Biochemist: The target is an arginine repressor DNA-binding domain protein from Peptostreptococcaceae.

Target sequence: MNNIADQSELSDESQEKISGEEIINLIKENLGKKYFSSHKDMIEFLKNKGIRISQPRISYYLNKYNIHKNKIGYYEDFSANARDSLLKEIFLKSNVKIYEPKVYGVNVDSNTKNDSLFFIFIKIDLGYENFLCELLSNYFSKEFSYLVGHGCIQIFINSEKKIKELHEKLNNIKEV

Starting minibinder: MYRLYLPDPDNKHLIPAIYALAAEIYGGDLSGLSPEEREIAEKFKKLPAYKEIVEEFREKMKS

Predicted complex (target, then binder):
């Protein structure tokens, strides 16, 4: 009779033998060895390891731990460490130069309290402009705006604090 | 040639300023802006910092 074993299996399923964090770490260890293009790919990979997870749960953990599709259509780790490693590689290959933040356009209308536009000018080797901009727009806040030109990127926001924070992060990545 | 990435809809008030800079540096016009937006862009172009930013861009792109 199969029904006696069913309670043991139900108990195991509800006990969370493997945490969401442990599942994500296993996926992270295999990003680059395995090319995941869908939640289904990840679910099947985990199933072959003896781990059962639903699509809604894997979706939740992927979002929580910043694992998203890249431009080629494969899942990638967008955590701070993975972000910094990839950006550093691109900075080195493209000879990026990151200039000090500047203020552009201060108080166009005296009735508006803060119309200042802060920007960072980035000089970069030809051919890397769009790729770097895509990475920056994926990794950092949606509040930044970008103007991508020939051999350059300009980053804009109306917050001195946020533009200075971004500038510091980018320089730290470049120097490390 | 240039591209704009404006992912935050709350930054719509900055569009005229960014377009003014893009038109000055890369060429083009402000025909994509509403009359109100174009007026705002013309106000930005009169600010002292605007000219300095354009000159700095041109200087840095020389090398």
């Amino acid at each position: 009779m199969n029904n006696i074993a069913d309670q043991s299996e139900l108990s195991d399923e509800s006990q969370e033998k493997i945490s969401g964090e442990e599942i994500i770490n296993l996926i992270k260890e295999n990003l680059g060895k395995k090319y995941f293009s869908s939640h289904k790919d990840m679910i099947e990979f985990l199933k072959n390891k003896g781990i059962r997870i639903s699509q809604p749960r894997i979706s939740y953990y992927l979002n929580k731990y910043n694992i998203h599709k890249n431009k080629i259509g494969y899942y990638e780790d967008f955590s701070a460490n993975a972000r910094d490693s990839l950006l550093k590689e691109i900075f080195l290959k493209s000879n990026v130069k990151i200039y000090e933040p500047k203020v552009y356009g201060v108080n166009v209308d005296s009735n508006t309290k803060n119309d200042s536009l802060f920007f960072i000018f980035i000089k970069i080797d030809l051919g890397y402009e769009n790729f770097l901009c895509e990475l920056l727009s994926n990794y950092f806040s949606k509040e930044f705006s970008y103007l991508v030109g020939h051999g350059c990127i300009q980053i804009f926001i109306n917050s001195e604090k946020k533009i200075k924070e971004l500038h510091e992060k980018l320089n730290n990545i470049k120097e490390v | 040639m240039y591209r704009l990435y404006l992912p935050d809809p709350d930054n719509k008030h900055l569009i005229p300023a960014i377009y003014a800079l893009a038109a000055e540096i890369y060429g083009g016009d402000l025909s994509g802006l509403s009359p109100e937006e174009r007026e705002i862009a013309e106000k930005f172009k009169k600010l002292p910092a605007y000219k300095e930013i354009v000159e700095e861009f041109r200087e840095k792109m020389k090398s």

All structures and outcomes here come from comparing computed models, not from measurements.

Does the variant with Pro7 to Ala and Lys60 to Leu bind more tightly or more loosely than the starting design?

Structural biologist: More tightly, by prediction, so it becomes the parent sequence. In a binder loop, Pro7 rests against target Ser145, whereas Ala7 lies against target Glu143 and Phe144 and hydrogen-bonds to Ser145 through its backbone. Unlike proline, alanine has a backbone NH to offer. In helix 3, Leu60 keeps lysine's contacts with target Tyr99 and Phe121 but loses a backbone hydrogen bond to Lys123. Either mutation could account for the gain.

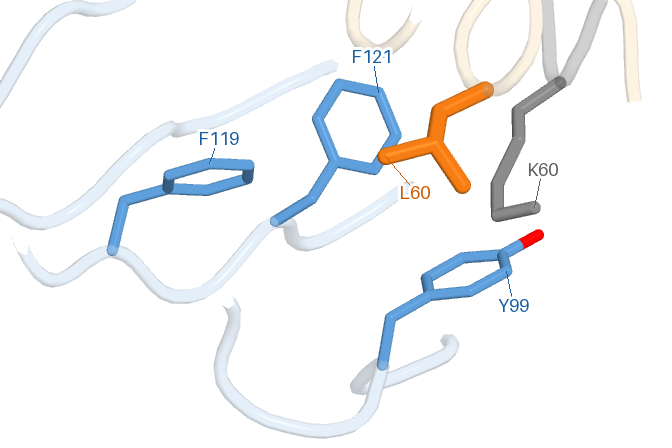
Lys60 to Leu, with the old side chain gray, the new one orange, and target Tyr99, Phe119 and Phe121 blue. Throughout, dashed lines are the polar contacts of just the one model drawn; some don't hold up in repeat predictions, and the text doesn't count them.

Biochemist: Could Asp10 to Ser with Leu60 to Phe give a tighter hold?

Structural biologist: No, the predicted hold stays similar, and the parent stands. Ser10 removes a negative loop charge near target Glu143, and Phe60 reaches further, to target Ile122, Lys123 and Cys152. Binder Met61 loses its contacts with target Phe121 and Lys123, however, so gains and losses may cancel.

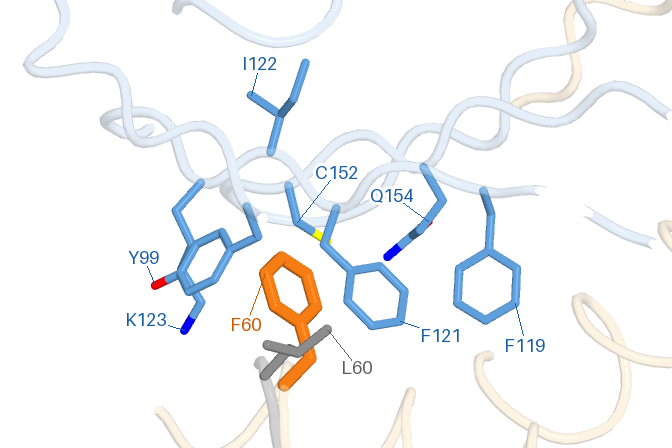
Leu60 to Phe beside target Tyr99, Phe121, Ile122, Lys123 and Cys152.

Biochemist: Which way do Leu21 to Met and Glu56 to Arg shift affinity?

Structural biologist: Sharply downward, by prediction. Leu21 in helix 1 only grazes the target, while Glu56 in helix 3 forms a salt bridge with target Lys102. Arginine would plausibly turn that attraction into repulsion, but the variant cannot be placed reliably on the target, so this is inference.

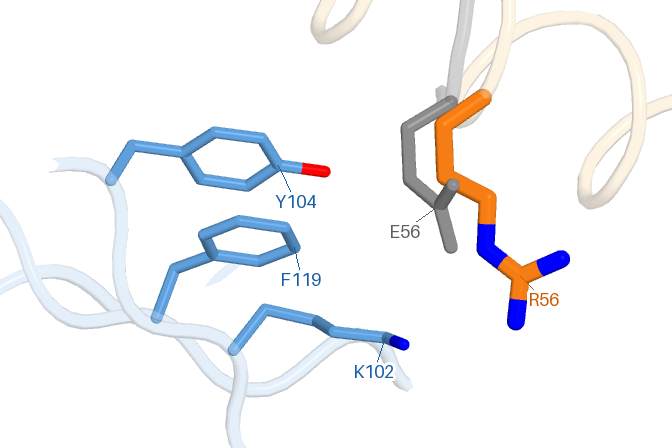
Glu56 to Arg near target Lys102, Tyr104 and Phe119.

Biochemist: Would Phe44 to Val, Phe57 to Arg and Ser63 to Gln raise or lower binding?

Structural biologist: They are expected to lower it greatly, and no dependable bound arrangement emerges. In the parent, Phe44 in helix 2 covers target Val106 and Val108, Phe57 in helix 3 sits against target Phe119, Gln154 and Phe156, and terminal Ser63 hydrogen-bonds to target Tyr99 and Lys123. Burying a charge among aromatic rings looks costly, though the other mutations may contribute.

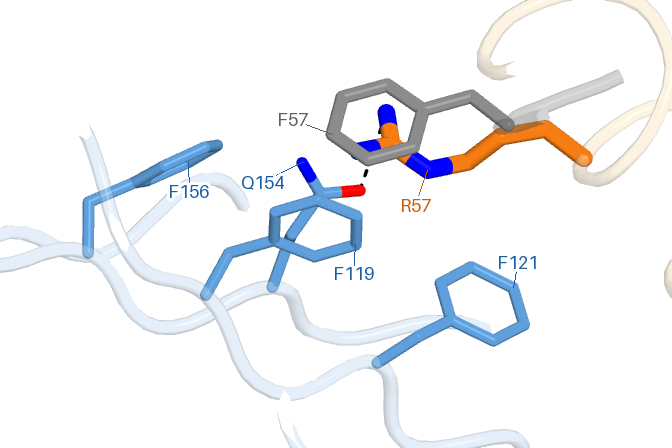
Phe57 to Arg among target Phe119, Phe121, Gln154 and Phe156.

Biochemist: With Leu4 to Ile and His13 to Thr, is binding tighter or looser?

Structural biologist: Tighter in the model, and both mutations carry forward. On the binder's strand, Ile4 meets target Leu147 as leucine does. In helix 1, Thr13 gives up histidine's hydrogen bond to target Asp115 but touches both Asp115 and Thr112. Binder Leu14 and Leu21 also settle onto target Phe156, so the benefit may be indirect.

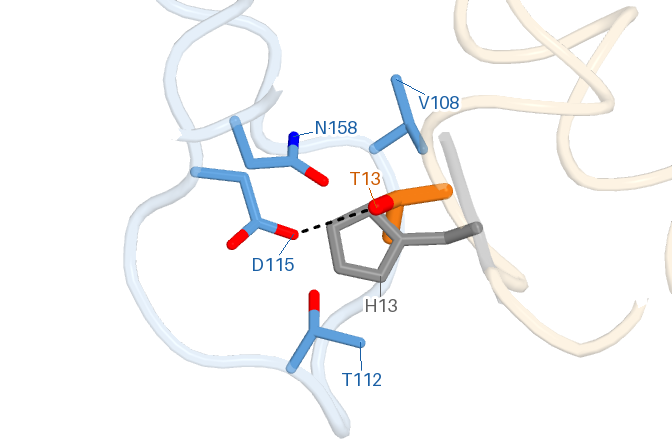
His13 to Thr near target Val108, Thr112, Asp115 and Asn158.

Biochemist: Could Ala22 to Leu with Lys43 to Arg strengthen the hold?

Structural biologist: No, the predicted hold is far looser. In helix 2, Arg43 trades contact with target Val108 for a salt bridge to Asp109. In helix 1, Leu22 still meets target Leu147, but binder Tyr26 loses its hydrogen bond to the backbone of target Gly149. The bulkier leucine may crowd a spot that suits alanine.

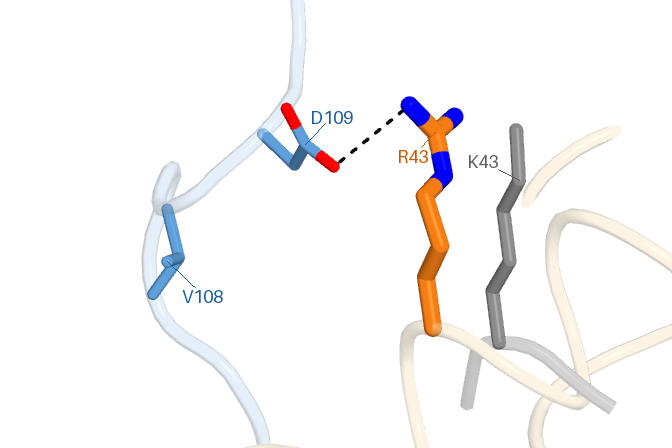
Lys43 to Arg beside target Val108 and Asp109.

Biochemist: Where does affinity go when Lys43 to Arg comes with Leu60 to Lys?

Structural biologist: It is predicted to stay about level, so the parent is kept. Arg43 retains contact with target Val108 and hydrogen-bonds to its backbone. Lys60 lies on target Tyr99 and Phe121 like leucine, though near the positive Lys102. Since arginine is tolerated here, Leu22 becomes the likelier cause of the previous drop.

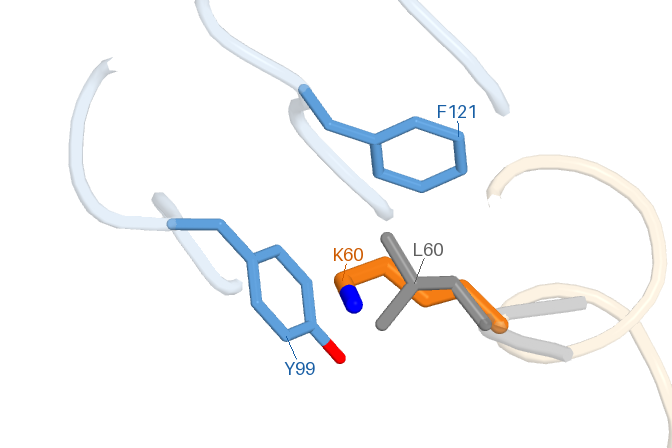
Leu60 to Lys against target Tyr99 and Phe121.

Biochemist: Would Leu6 to Tyr and Leu47 to Asn raise or lower binding?

Structural biologist: Lower it, the prediction says. Both are loop positions, and residue 6 hardly reaches the target either way. Leu47 covers target Val106 and Val108, whereas Asn47 only brushes that loop. A polar amide is probably a poor partner for those valines.

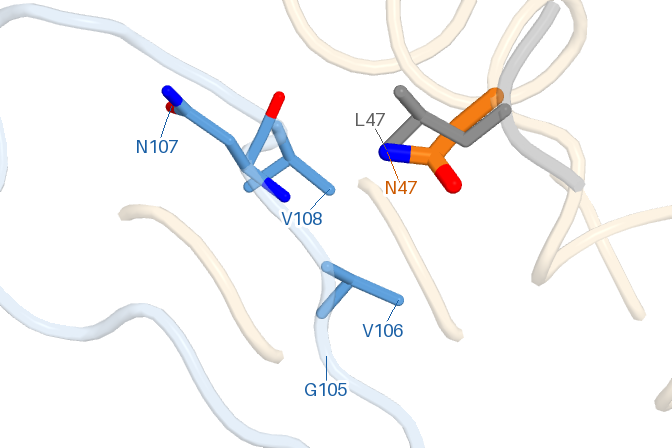
Leu47 to Asn beside target Gly105, Val106, Asn107 and Val108.

Biochemist: Does the variant with Tyr26 to Trp and Phe44 to Met bind more tightly or more loosely?

Structural biologist: More loosely, as modelled. Met44 keeps phenylalanine's contacts with target Val106 and Val108. In helix 1, Trp26 still lies on target Leu147, Gly149 and His150, but tyrosine's hydrogen bond to the Gly149 backbone disappears, which may explain part of the loss.

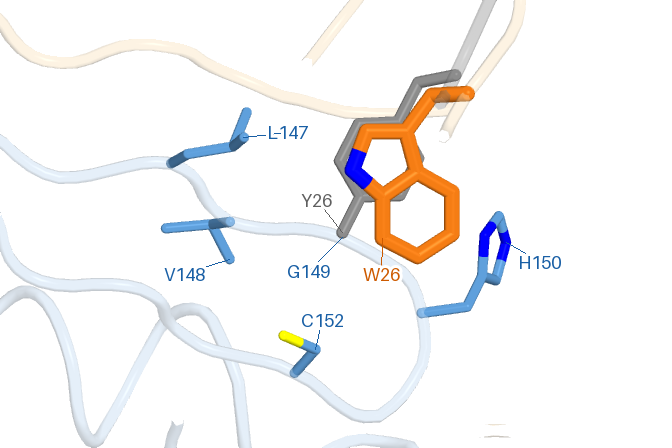
Tyr26 to Trp against target Leu147, Gly149 and His150.

Biochemist: Could Tyr26 to His with Lys43 to Asn tighten the hold?

Structural biologist: No, the computed hold is looser. The smaller His26 keeps only target Leu147, without the hydrogen bond to Gly149, and Asn43 lets go of target Val108. Both side chains may be too short, and their effects cannot be separated.

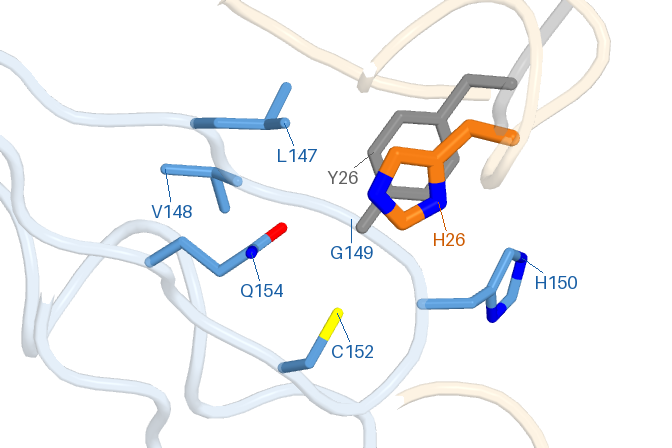
Tyr26 to His near target Leu147, Gly149 and His150.

Biochemist: In which direction do Lys43 to Leu and Glu52 to Phe move affinity?

Structural biologist: Steeply downward, by prediction. Yet Leu43 still touches target Val108, and Phe52 in helix 3 rests on target Tyr104 as glutamate does. The contacts do not explain this drop.

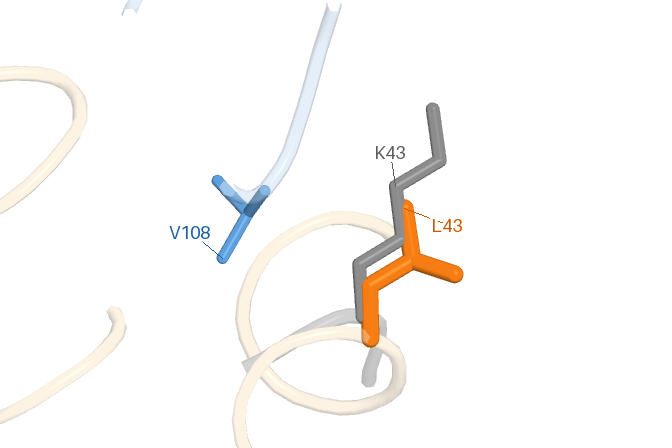
Lys43 to Leu beside target Val108.

Biochemist: Would Ile25 to Asn, Ala49 to Val and Ser63 to Glu raise or lower binding?

Structural biologist: Neither; predicted binding is about unchanged, and the parent stays. Residue 25 in helix 1 goes from no stable contact to grazing target Gln154, and residue 49 in helix 3 meets target Tyr104 either way. Glu63 adds a salt bridge to target Lys97 and a hydrogen bond to Tyr99, but such bonds at a chain end may be worth little.

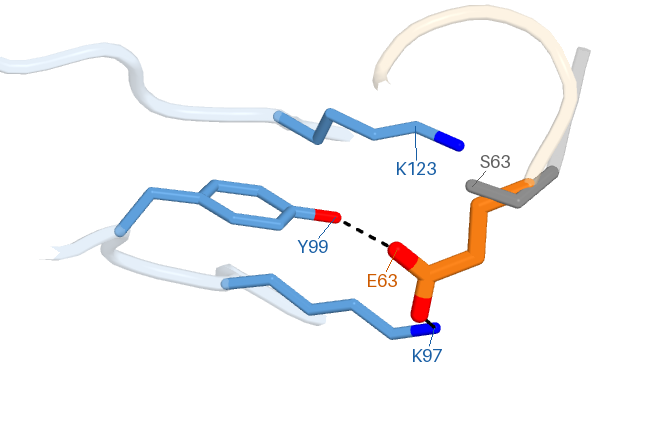
Ser63 to Glu near target Lys97, Tyr99 and Lys123.

Biochemist: Is binding tighter or looser with Asn11 to Asp and Ile25 to Leu?

Structural biologist: It is modelled as about the same, so neither is kept. Loop residue 11 loses its hydrogen bond to target Asn158, suggesting that bond is dispensable. Leu25 only skims target Gln154, adding little over isoleucine.

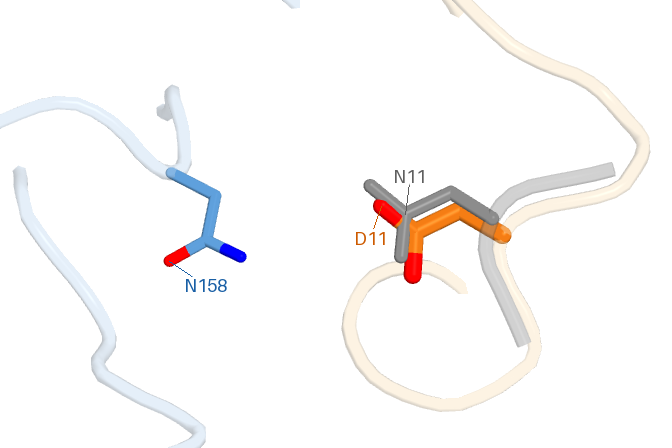
Asn11 to Asp near target Asn158.

Biochemist: Could Thr13 to Lys with Tyr26 to Asp give a firmer hold?

Structural biologist: No, a much looser one is predicted, with no trustworthy placement on the target. The parent's Thr13 touches target Thr112 and Asp115, while its Tyr26 spans target Leu147, Gly149 and His150. Aspartate would replace that ring with a short, charged group beside a leucine, a plausible penalty, though Lys13 may share the blame.

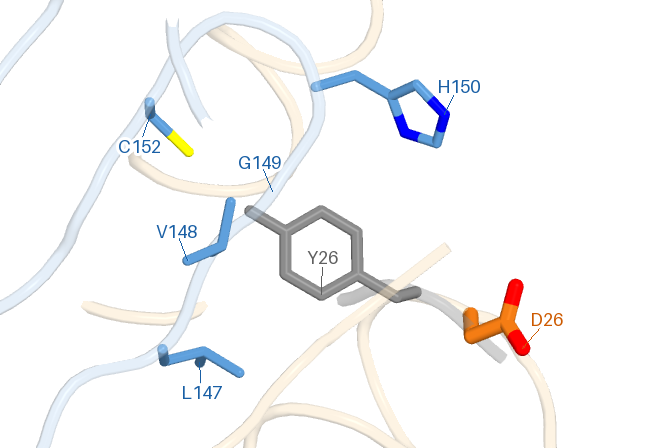
Tyr26 to Asp near target Leu147, Gly149 and His150.

Biochemist: How do Ile18 to Val and Tyr26 to Asn shift affinity?

Structural biologist: Far downward in the model. Val18 in helix 1 keeps isoleucine's contact with target Phe156, but Asn26 scarcely reaches target Leu147 and loses Gly149 and His150. Each replacement of Tyr26 comes with another mutation, but all fare worse, suggesting that its ring and hydroxyl both matter.

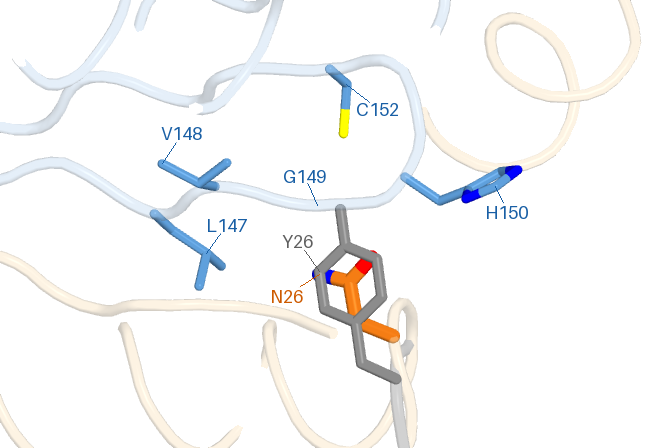
Tyr26 to Asn near target Leu147, Gly149 and His150.

Biochemist: Would Ala17 to Met, Lys46 to Ala and Ser63 to Gln raise or lower binding?

Structural biologist: They are expected to raise it, and all three carry forward. In helix 1, Ala17 has no lasting contact, whereas the longer, nonpolar Met17 reaches target Val106. Residue 46 in helix 2 has no stable contact either way, and Gln63 loses serine's backbone hydrogen bond to target Lys123. The new hydrophobic contact is a plausible cause, but no variant isolates it.

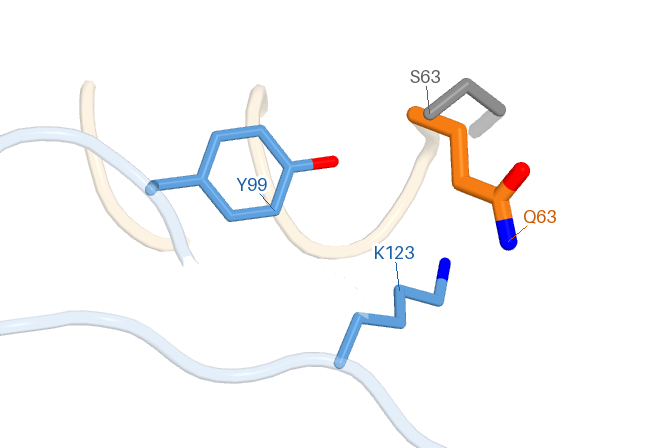
Ser63 to Gln near target Tyr99 and Lys123.

Biochemist: Which design is best overall?

Structural biologist: That latest variant, which has a confidently modelled interface and is predicted to bind far better than the start. It combines Leu4 to Ile, Pro7 to Ala, His13 to Thr, Ala17 to Met, Lys46 to Ala, Lys60 to Leu and Ser63 to Gln.

Final sequence: MYRIYLADPDNKTLIPMIYALAAEIYGGDLSGLSPEEREIAEKFKALPAYKEIVEEFRELMKQ

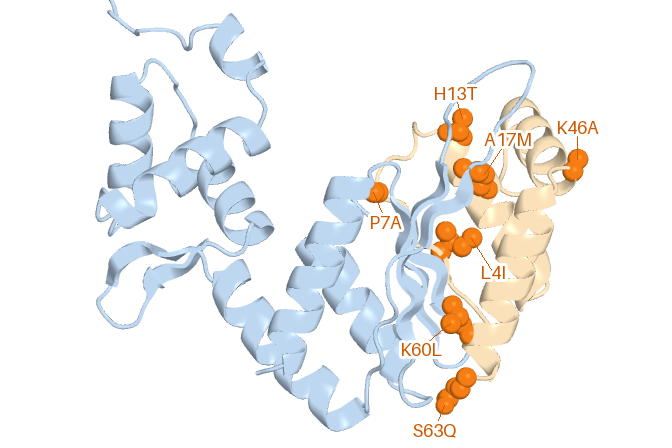
The final complex, with the target pale blue, the binder pale orange and side chains that differ from the start as orange spheres.

Biochemist: What does this target want from a binder?

Structural biologist: The predictions favor backbone pairing along the target's sheet and nonpolar cover across its face. Binder Arg3, Tyr5 and Ala7 make backbone hydrogen bonds to target Val148, Tyr146 and Ser145. Binder Ile18, Leu21, Phe57, Leu60 and Met61 cover the target's aromatic patch of Phe119, Phe121 and Phe156, while binder Met17, Phe44 and Leu47 surround target Val106. The models also favor a small residue at binder position 22 against target Leu147, tyrosine at 26 to reach the backbone of target Gly149, and glutamate at 56 opposite target Lys102. Binder positions 25, 60 and 63 appear more forgiving.

Because the mutations come in groups, the cautions are inferences. The predictions argue against replacing binder Tyr26, enlarging Ala22, putting arginine at 56 or 57, making Leu47 polar, or turning Lys43 and Glu52 hydrophobic together.